Q: The target is a putative restriction endonuclease domain-containing protein from an unclassified Alkalinema.

Target sequence: MVTLGLLTAHDRVELIEGQILEMSPQELPHASITSSVGNDLVMKFAGKAWVRQRLPINLSDYSEPEPDIAIVKISPNRYRDRHPTSDEVYWVIEVATSTLNYDRNYKASIYAKANIPEYWVIDIHHHQVLVFRAPNGDRYQIEQVFTAQDTIAPMTFPAIAIVLADCFMPEI

Starting minibinder: QESIEEQIARVSREIYMTMRIIRRTEEKLARARRGGSSREYIRRLERRLRFLYALLAELQAELRRLEREAAQ

Here is the predicted structure of the unmutated complex.
Amino acid sequence: MVTLGLLTAHDRVELIEGQILEMSPQELPHASITSSVGNDLVMKFAGKAWVRQRLPINLSDYSEPEPDIAIVKISPNRYRDRHPTSDEVYWVIEVATSTLNYDRNYKASIYAKANIPEYWVIDIHHHQVLVFRAPNGDRYQIEQVFTAQDTIAPMTFPAIAIVLADCFMPEI
Amino acid sequence: QESIEEQIARVSREIYMTMRIIRRTEEKLARARRGGSSREYIRRLERRLRFLYALLAELQAELRRLEREAAQ
Repeated sequence: MVTLGLLTAHDRVELIEGQILEMSPQELPHASITSSVGNDLVMKFAGKAWVRQRLPINLSDYSEPEPDIAIVKISPNRYRDRHPTSDEVYWVIEVATSTLNYDRNYKASIYAKANIPEYWVIDIHHHQVLVFRAPNGDRYQIEQVFTAQDTIAPMTFPAIAIVLADCFMPEI
Repeated sequence: QESIEEQIARVSREIYMTMRIIRRTEEKLARARRGGSSREYIRRLERRLRFLYALLAELQAELRRLEREAAQ
């Protein structure tokens, strides 16, 4: 017998590779960092890419995740009539709190299968960024770990440097 | 490893979550048809709904099987 009172209207549910997955509610540290990173990227990529936060990307008929941040091709109709497809996505960023293993393993496999060229996991607890590149089959062939001391650029936009310390230190 | 009661609870939650995605997809499809979205997008939503309805039916059948087993 189902006890529906255990599920709330705020539960986040995603369709991923034919499976229905329930996500934890977003906590304040996660929301704060996601918003800060997203706002910085909007400014840095103005005129170069659309920066979407917690909006769907359409990987297949049966897979439509809502990544924390997705950096996508500029669309003439601004995605008013559909969501971006995987070939329109330059880069996905997930902000991990208690979900590091899920983001590092399962989500990385999903994005690699969809040929998303670059995937970052911002690991709040360990103050590191996992960067995945070169998708092939169900995994990325390149995985690198960076820290707050590093400055790196996304592969598609090598002239746009991201100071990783800014991912972990809130603005005043 | 799961008890029958735990399996019933898990499948029941999967049914509920599947029904939520079905509702969202039905709403997306209705809006896409009214708003003149491309035929390709509408057909994608239609295929997705067919998959979701089939999944729901399988989960409901599984729940009935588990409930019969628990009544033993």

A: Every structure and binding outcome here is computed, and none is measured.

Q: What happens when the first trial swaps the binder's arginine 24 to glutamine and glutamate 67 to glutamine?

A: The pair is predicted to impair binding. Arg24, in helix 1, hydrogen-bonds to the backbone of target Val13, while Glu67, in helix 2, has no lasting contact. The variant has no reliable placement. Losing Arg24 seems the likelier cause, though neither swap is isolated.

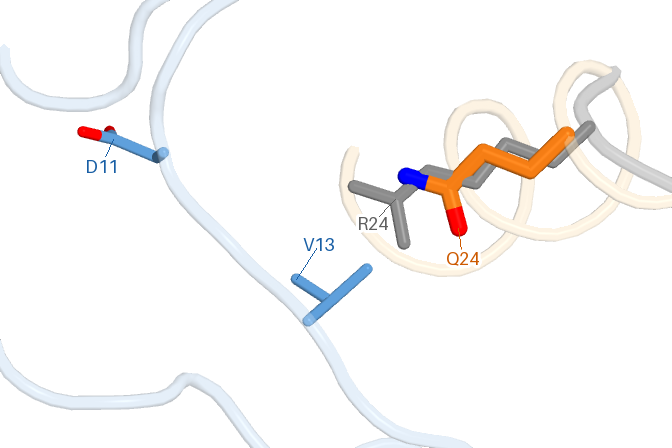
Arginine 24 to glutamine near Asp11 and Val13, with the old side chain gray, the new one orange and target residues blue. Dashes in these pictures mark polar contacts in a single prediction; the text follows the consensus of the predictions, so the two can differ.

Q: And leucine 52 to methionine, in helix 2?

A: It comes out behind the starting design in the prediction. Leu52 only grazes target Ile20, yet with methionine the binder's position becomes uncertain. So faint a contact doesn't explain the result.

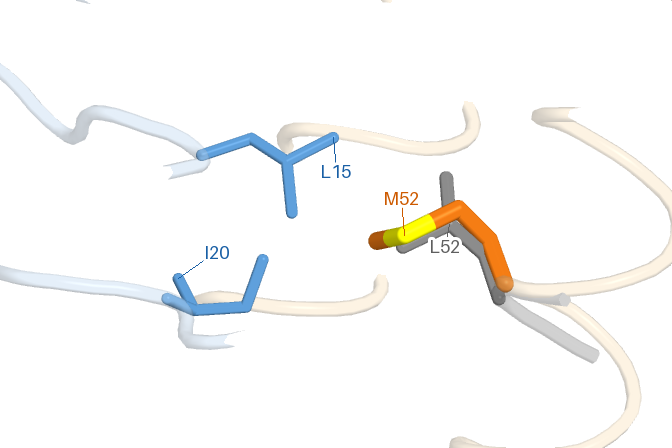
Leucine 52 to methionine, with target Leu15 and Ile20.

Q: What about arginine 44 to valine, on the same helix?

A: Predicted binding is about unchanged, so the start remains the incumbent. Valine gives up a salt bridge to target Asp61 and merely brushes it. New packing elsewhere, including binder Arg47 against Asp61, may compensate.

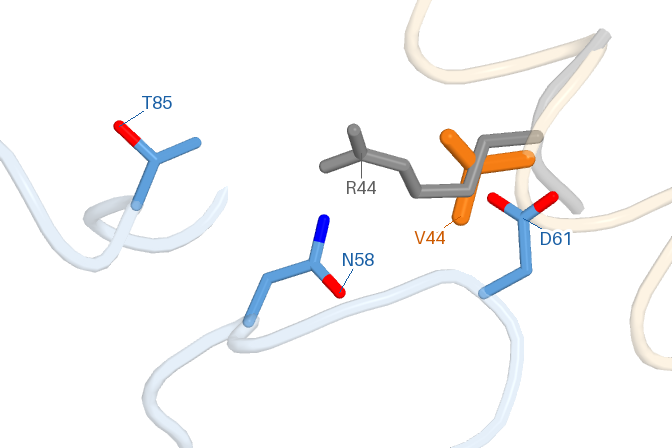
Arginine 44 to valine, with target Asn58, Asp61 and Thr85.

Q: How does phenylalanine 51 to tyrosine fare, also in helix 2?

A: It is expected to enhance affinity, and becomes the incumbent. The ring still rests against target Gly18 and Tyr62, and the added hydroxyl hydrogen-bonds to the Gly18 backbone. The gain probably comes from adding a bond without sacrificing packing.

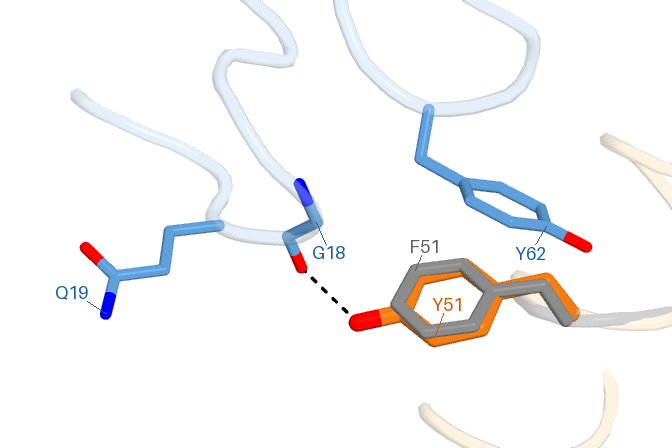
Phenylalanine 51 to tyrosine, with target Gly18, Gln19 and Tyr62.

Q: Suppose arginines 13, 44 and 48 all go to tyrosine?

A: The modelled interface deteriorates sharply, leaving no dependable pose. These arginines form salt bridges to target Glu22, Asp61 and Glu64, respectively, which neutral tyrosines cannot replace. Arg48 also packs against target Leu15 and hydrogen-bonds to Asn58 and the backbone of Ser60 and Asp61.

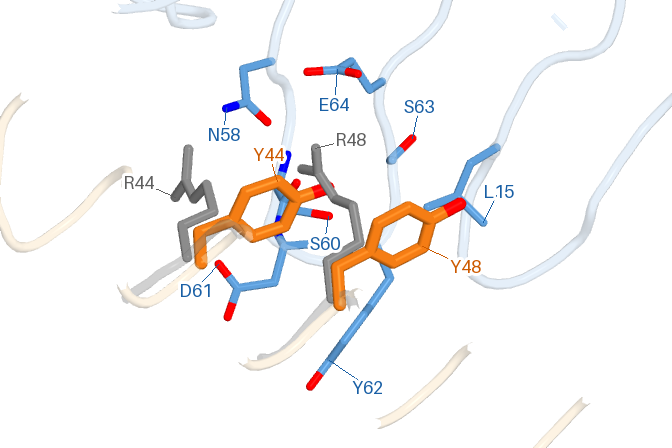
Arginines 48 and 44 to tyrosine, overlaid on the earlier pose near target Asp61 and Glu64.

Q: What of lysine 28 to phenylalanine, arginine 47 to tyrosine and arginine 48 to glycine?

A: They are predicted to diminish binding greatly. Lys28 and Arg48 pair with target Glu64, and Arg47 with Asp61. The variant cannot be placed with confidence, plausibly because so much positive charge facing this acidic loop is gone.

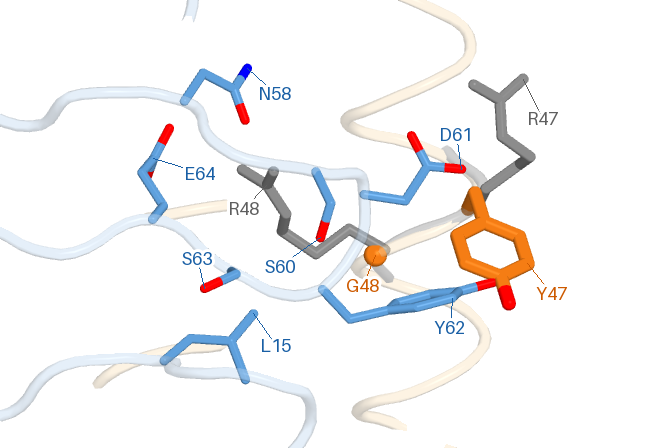
Arginine 48 to glycine and arginine 47 to tyrosine, overlaid on the earlier pose near target Asp61 and Glu64.

Q: And arginine 48 to glutamine with tyrosine 51 to methionine?

A: This trial comes out far behind in the prediction, with its docking unresolved. Glutamine can hydrogen-bond but has no charge to offer target Glu64, and methionine lacks the ring and hydroxyl that meet target Gly18. Either loss could matter.

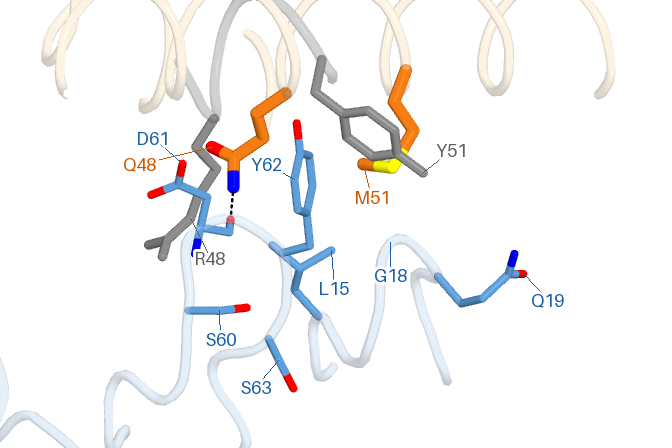
Arginine 48 to glutamine and tyrosine 51 to methionine, with target Leu15, Gly18 and Tyr62.

Q: What follows from glutamate 14 to methionine, arginine 31 to isoleucine and glutamate 58 to glycine?

A: The modelled interface improves, and all three swaps carry forward. None of the old residues holds a steady contact, nor does Met14 or Gly58. Ile31, in helix 1, now packs against target Asp81. Binder Ser37 gains a hydrogen bond to Asp81, while binder Lys28 and Tyr41 reach target His83. Closer engagement of that loop may explain the gain, but no single swap can take credit.

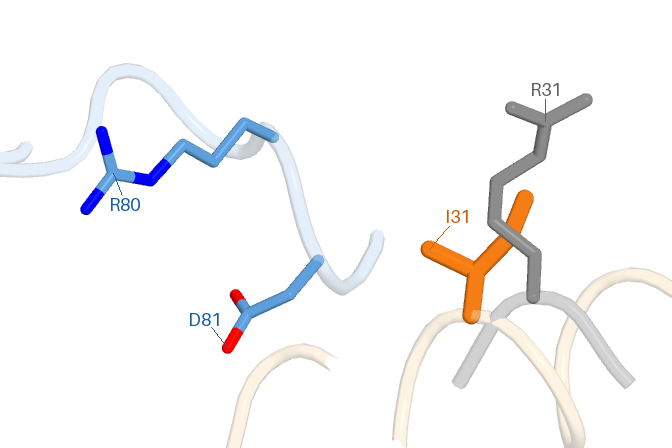
Arginine 31 to isoleucine, with target Arg80 and Asp81.

Q: How about arginine 24 to glutamine, arginine 44 to glutamine and arginine 48 to glutamate?

A: Together they are expected to reduce affinity severely, and no convincing pose emerges. The arginines that bond to target Val13, Asn58, Asp61 and Glu64 are gone, and the acidic loop would probably repel Glu48.

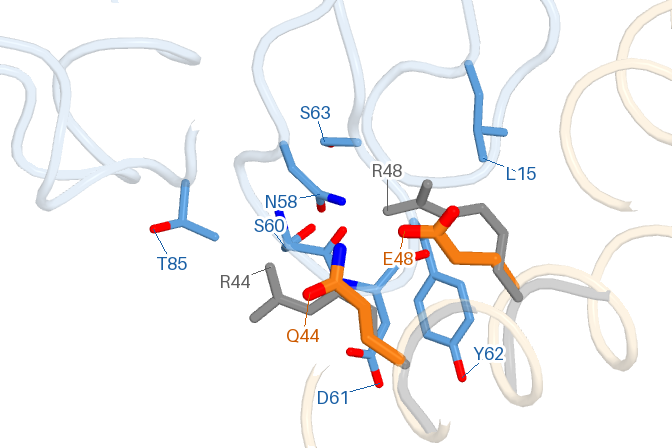
Arginine 48 to glutamate and arginine 44 to glutamine, overlaid on the earlier pose near target Asn58 and Asp61.

Q: What does tyrosine 41 to threonine do, early in helix 2?

A: It is predicted to impair binding. Tyr41 lies against target Arg82 and hydrogen-bonds to the His83 backbone. Threonine, apparently too short, only skims Asp81 and Arg82. Binder Arg44 also loses its bond to target Asn58.

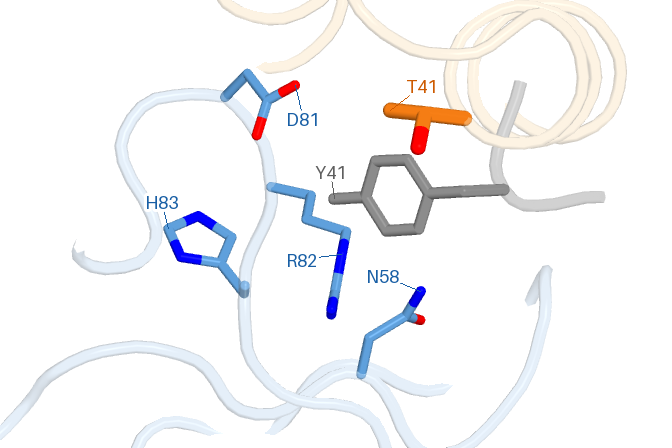
Tyrosine 41 to threonine, with target Asp81, Arg82 and His83.

Q: And arginine 48 to leucine alone?

A: The modelled interface deteriorates badly. Leucine packs against target Leu15 and Tyr62 but forfeits the Glu64 salt bridge and the hydrogen bonds to Asn58, Ser60 and Asp61. Some contacts with target Asp81 and His83 vanish too. This isolates Arg48, and suggests that nonpolar packing cannot replace its polar network.

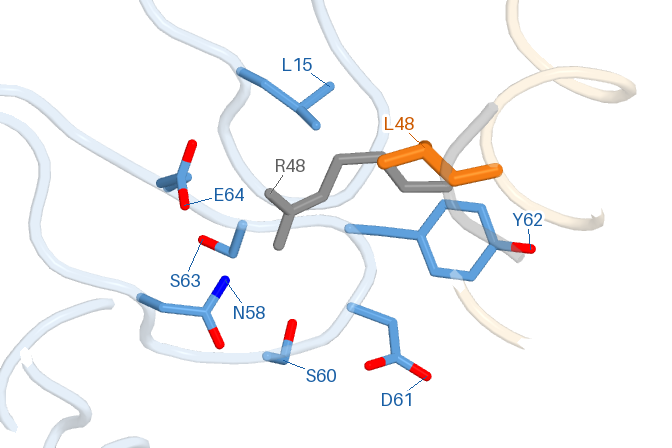
Arginine 48 to leucine, with target Leu15, Asn58, Tyr62 and Glu64.

Q: What about arginine 13 to tyrosine with tyrosine 51 to phenylalanine?

A: That pair is expected to reduce affinity. Tyr13, in helix 1, trades a salt bridge with target Glu22 for a hydrogen bond, and packs against Glu22 and Leu7. Phe51 loses the bond to target Gly18, undoing an earlier gain, which probably contributes.

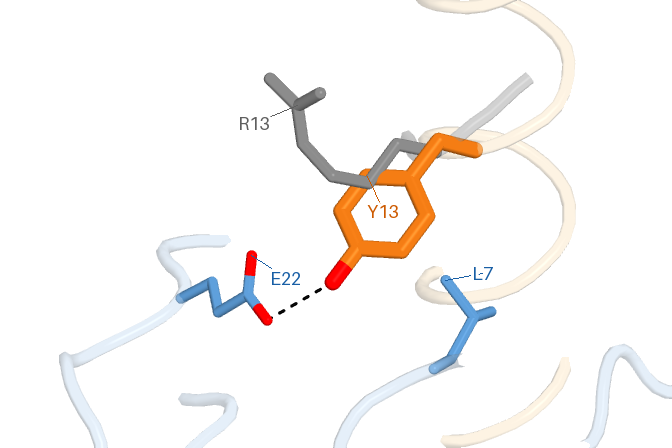
Arginine 13 to tyrosine, with target Leu7 and Glu22.

Q: In the loop between the binder's helices, how does glycine 36 to tyrosine fare?

A: It comes out behind in the prediction. Gly36 hardly touches target Asp81, and tyrosine only grazes Arg80 and Asp81. Binder Ile31 loses its packing on Asp81, and Ser37 trades a hydrogen bond there for packing. The turn may need glycine's flexibility or small size.

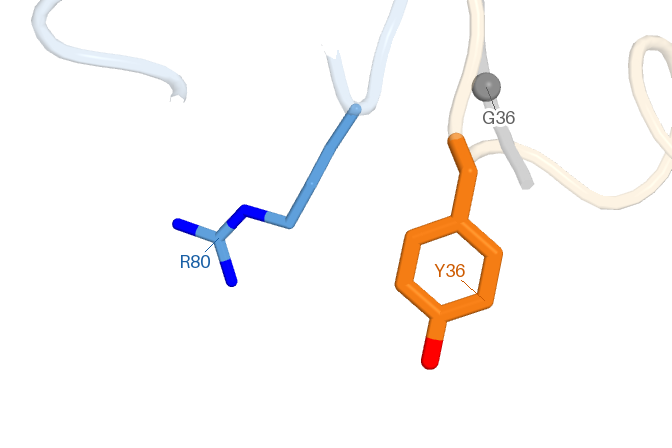
Glycine 36 to tyrosine near target Arg80, with the old binder overlaid on the new pose.

Q: And lysine 28 to glutamine, in helix 1?

A: This swap is predicted to boost binding and joins the incumbent. A hydrogen bond replaces the salt bridge to target Glu64, packing on His83 persists, and binder Tyr41 gains a bond to target Asn58. With binder Arg48 already paired to Glu64, a neutral partner may suffice here.

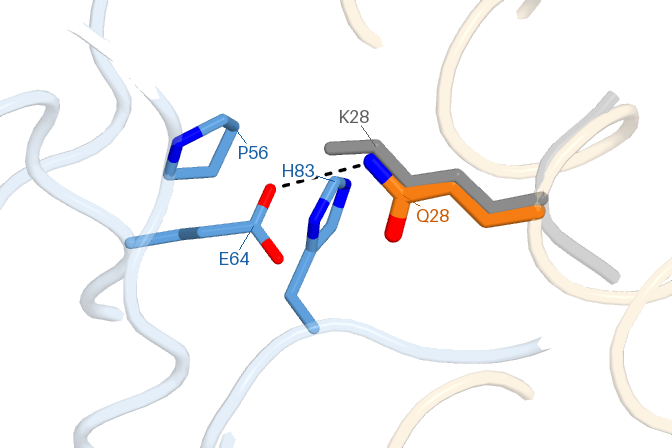
Lysine 28 to glutamine, with target Pro56, Glu64 and His83.

Q: What comes of methionine 17 to asparagine with arginine 44 to lysine?

A: Expected affinity stays about level, and the incumbent stands. Asn17, in helix 1, keeps the packing on target Val13 and Glu22 and adds a hydrogen bond to Glu22. Lys44 retains the salt bridge to target Asp61 but loses Asn58 and Ser60. Gains and losses may cancel.

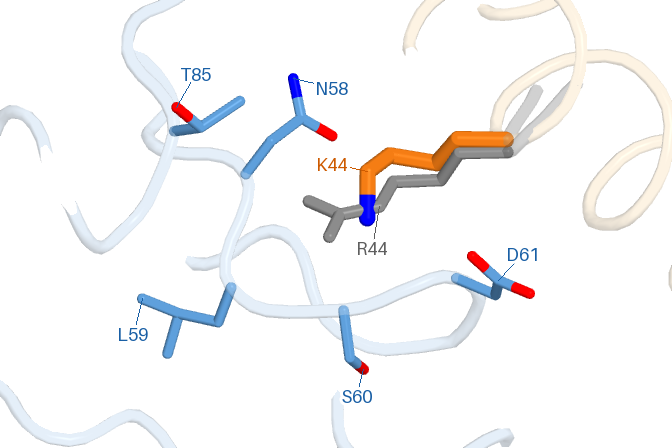
Arginine 44 to lysine, with target Asn58, Ser60 and Asp61.

Q: How about glycine 35 to asparagine and leucine 55 to alanine?

A: They are predicted to diminish binding substantially. Asn35, ending helix 1, packs on target Asp81, which glycine scarcely reaches. Ala55, in helix 2, loses leucine's hydrophobic contact with target Ile20, and binder Tyr41 lets go of target Asn58 and Thr85. Lost packing or an altered turn could be responsible.

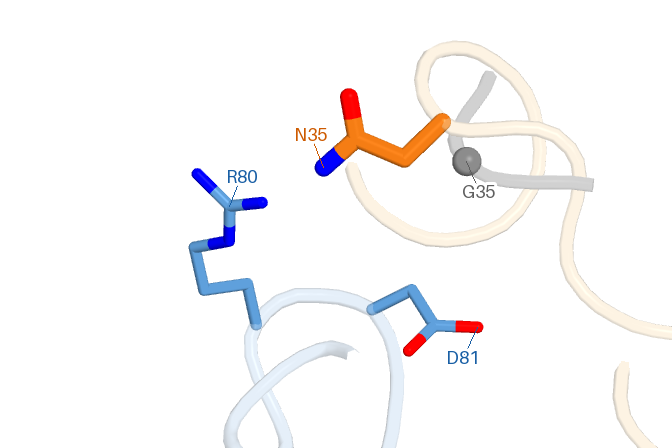
Glycine 35 to asparagine, with target Arg80 and Asp81.

Q: And arginine 20 to tyrosine with arginine 24 to lysine, both in helix 1?

A: The pair comes out ahead in the prediction and is kept. Tyr20 exchanges a hydrogen bond to the backbone of target Ala9 for packing on Val13. Lys24 drops the bond to the Val13 backbone but keeps a salt bridge with target Glu66. Covering nonpolar valine while preserving the charge pair may help, though the swaps aren't separated.

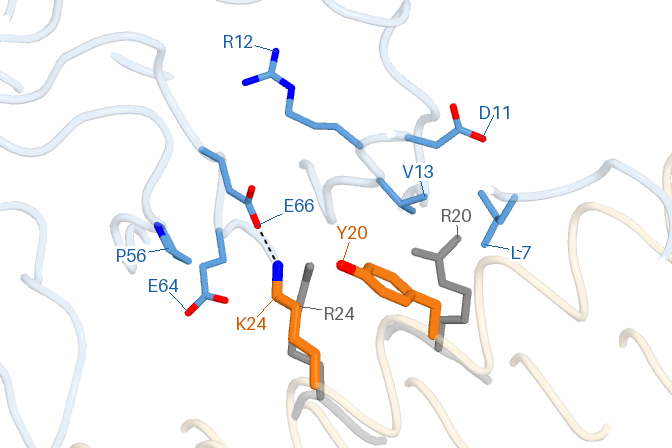
Arginine 20 to tyrosine and arginine 24 to lysine, with target Val13 and Glu66.

Q: What about serine 37 to alanine, arginine 48 to lysine and tyrosine 51 to lysine?

A: The modelled interface deteriorates drastically, with no trustworthy placement. Alanine lacks the hydroxyl that Ser37 offers target Asp81, and Lys51 has no ring for target Gly18 and Tyr62. Lys48 keeps its charge but probably cannot reproduce arginine's spread of hydrogen bonds. Any of these may contribute.

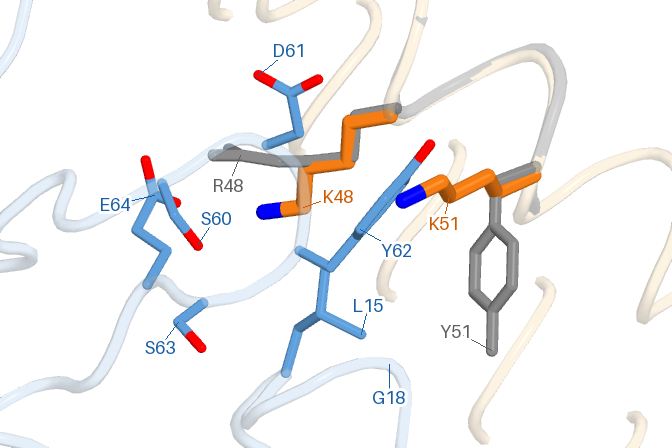
Arginine 48 and tyrosine 51 to lysine, overlaid on the earlier pose near target Gly18, Tyr62 and Glu64.

Q: Which design is best overall?

A: The incumbent carrying Met14, Tyr20, Lys24, Gln28, Ile31, Tyr51 and Gly58 comes out far ahead of the start in the prediction, with a confidently modelled interface.

Its sequence: QESIEEQIARVSRMIYMTMYIIRKTEEQLAIARRGGSSREYIRRLERRLRYLYALLAGLQAELRRLEREAAQ

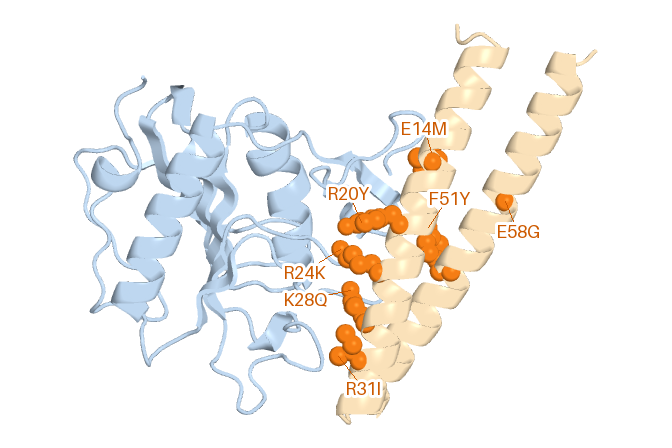
The final complex, with the target pale blue, the binder pale orange and side chains that differ from the start as orange spheres.

Q: So what does this target want from a binder?

A: Above all, the predictions favor arginine at 48, bonding into the target's acidic loop from Asn58 to Glu64. They also favor tyrosines at 41 and 51, which combine ring packing with hydrogen bonds to the target's backbone, and glutamine at 28 beside target Glu64.

Less certainly, since the evidence comes from combined swaps, they favor Tyr20 and Leu55 against target Val13 and Ile20, a positive charge at 24 facing target Glu66, and Ile31 and Ser37 against target Asp81. Position 44 is more tolerant, despite its salt bridge.

They argue against replacing Arg48, stripping several positive charges at once, shortening Tyr41, removing the Tyr51 hydroxyl or putting a bulky ring in place of Gly36.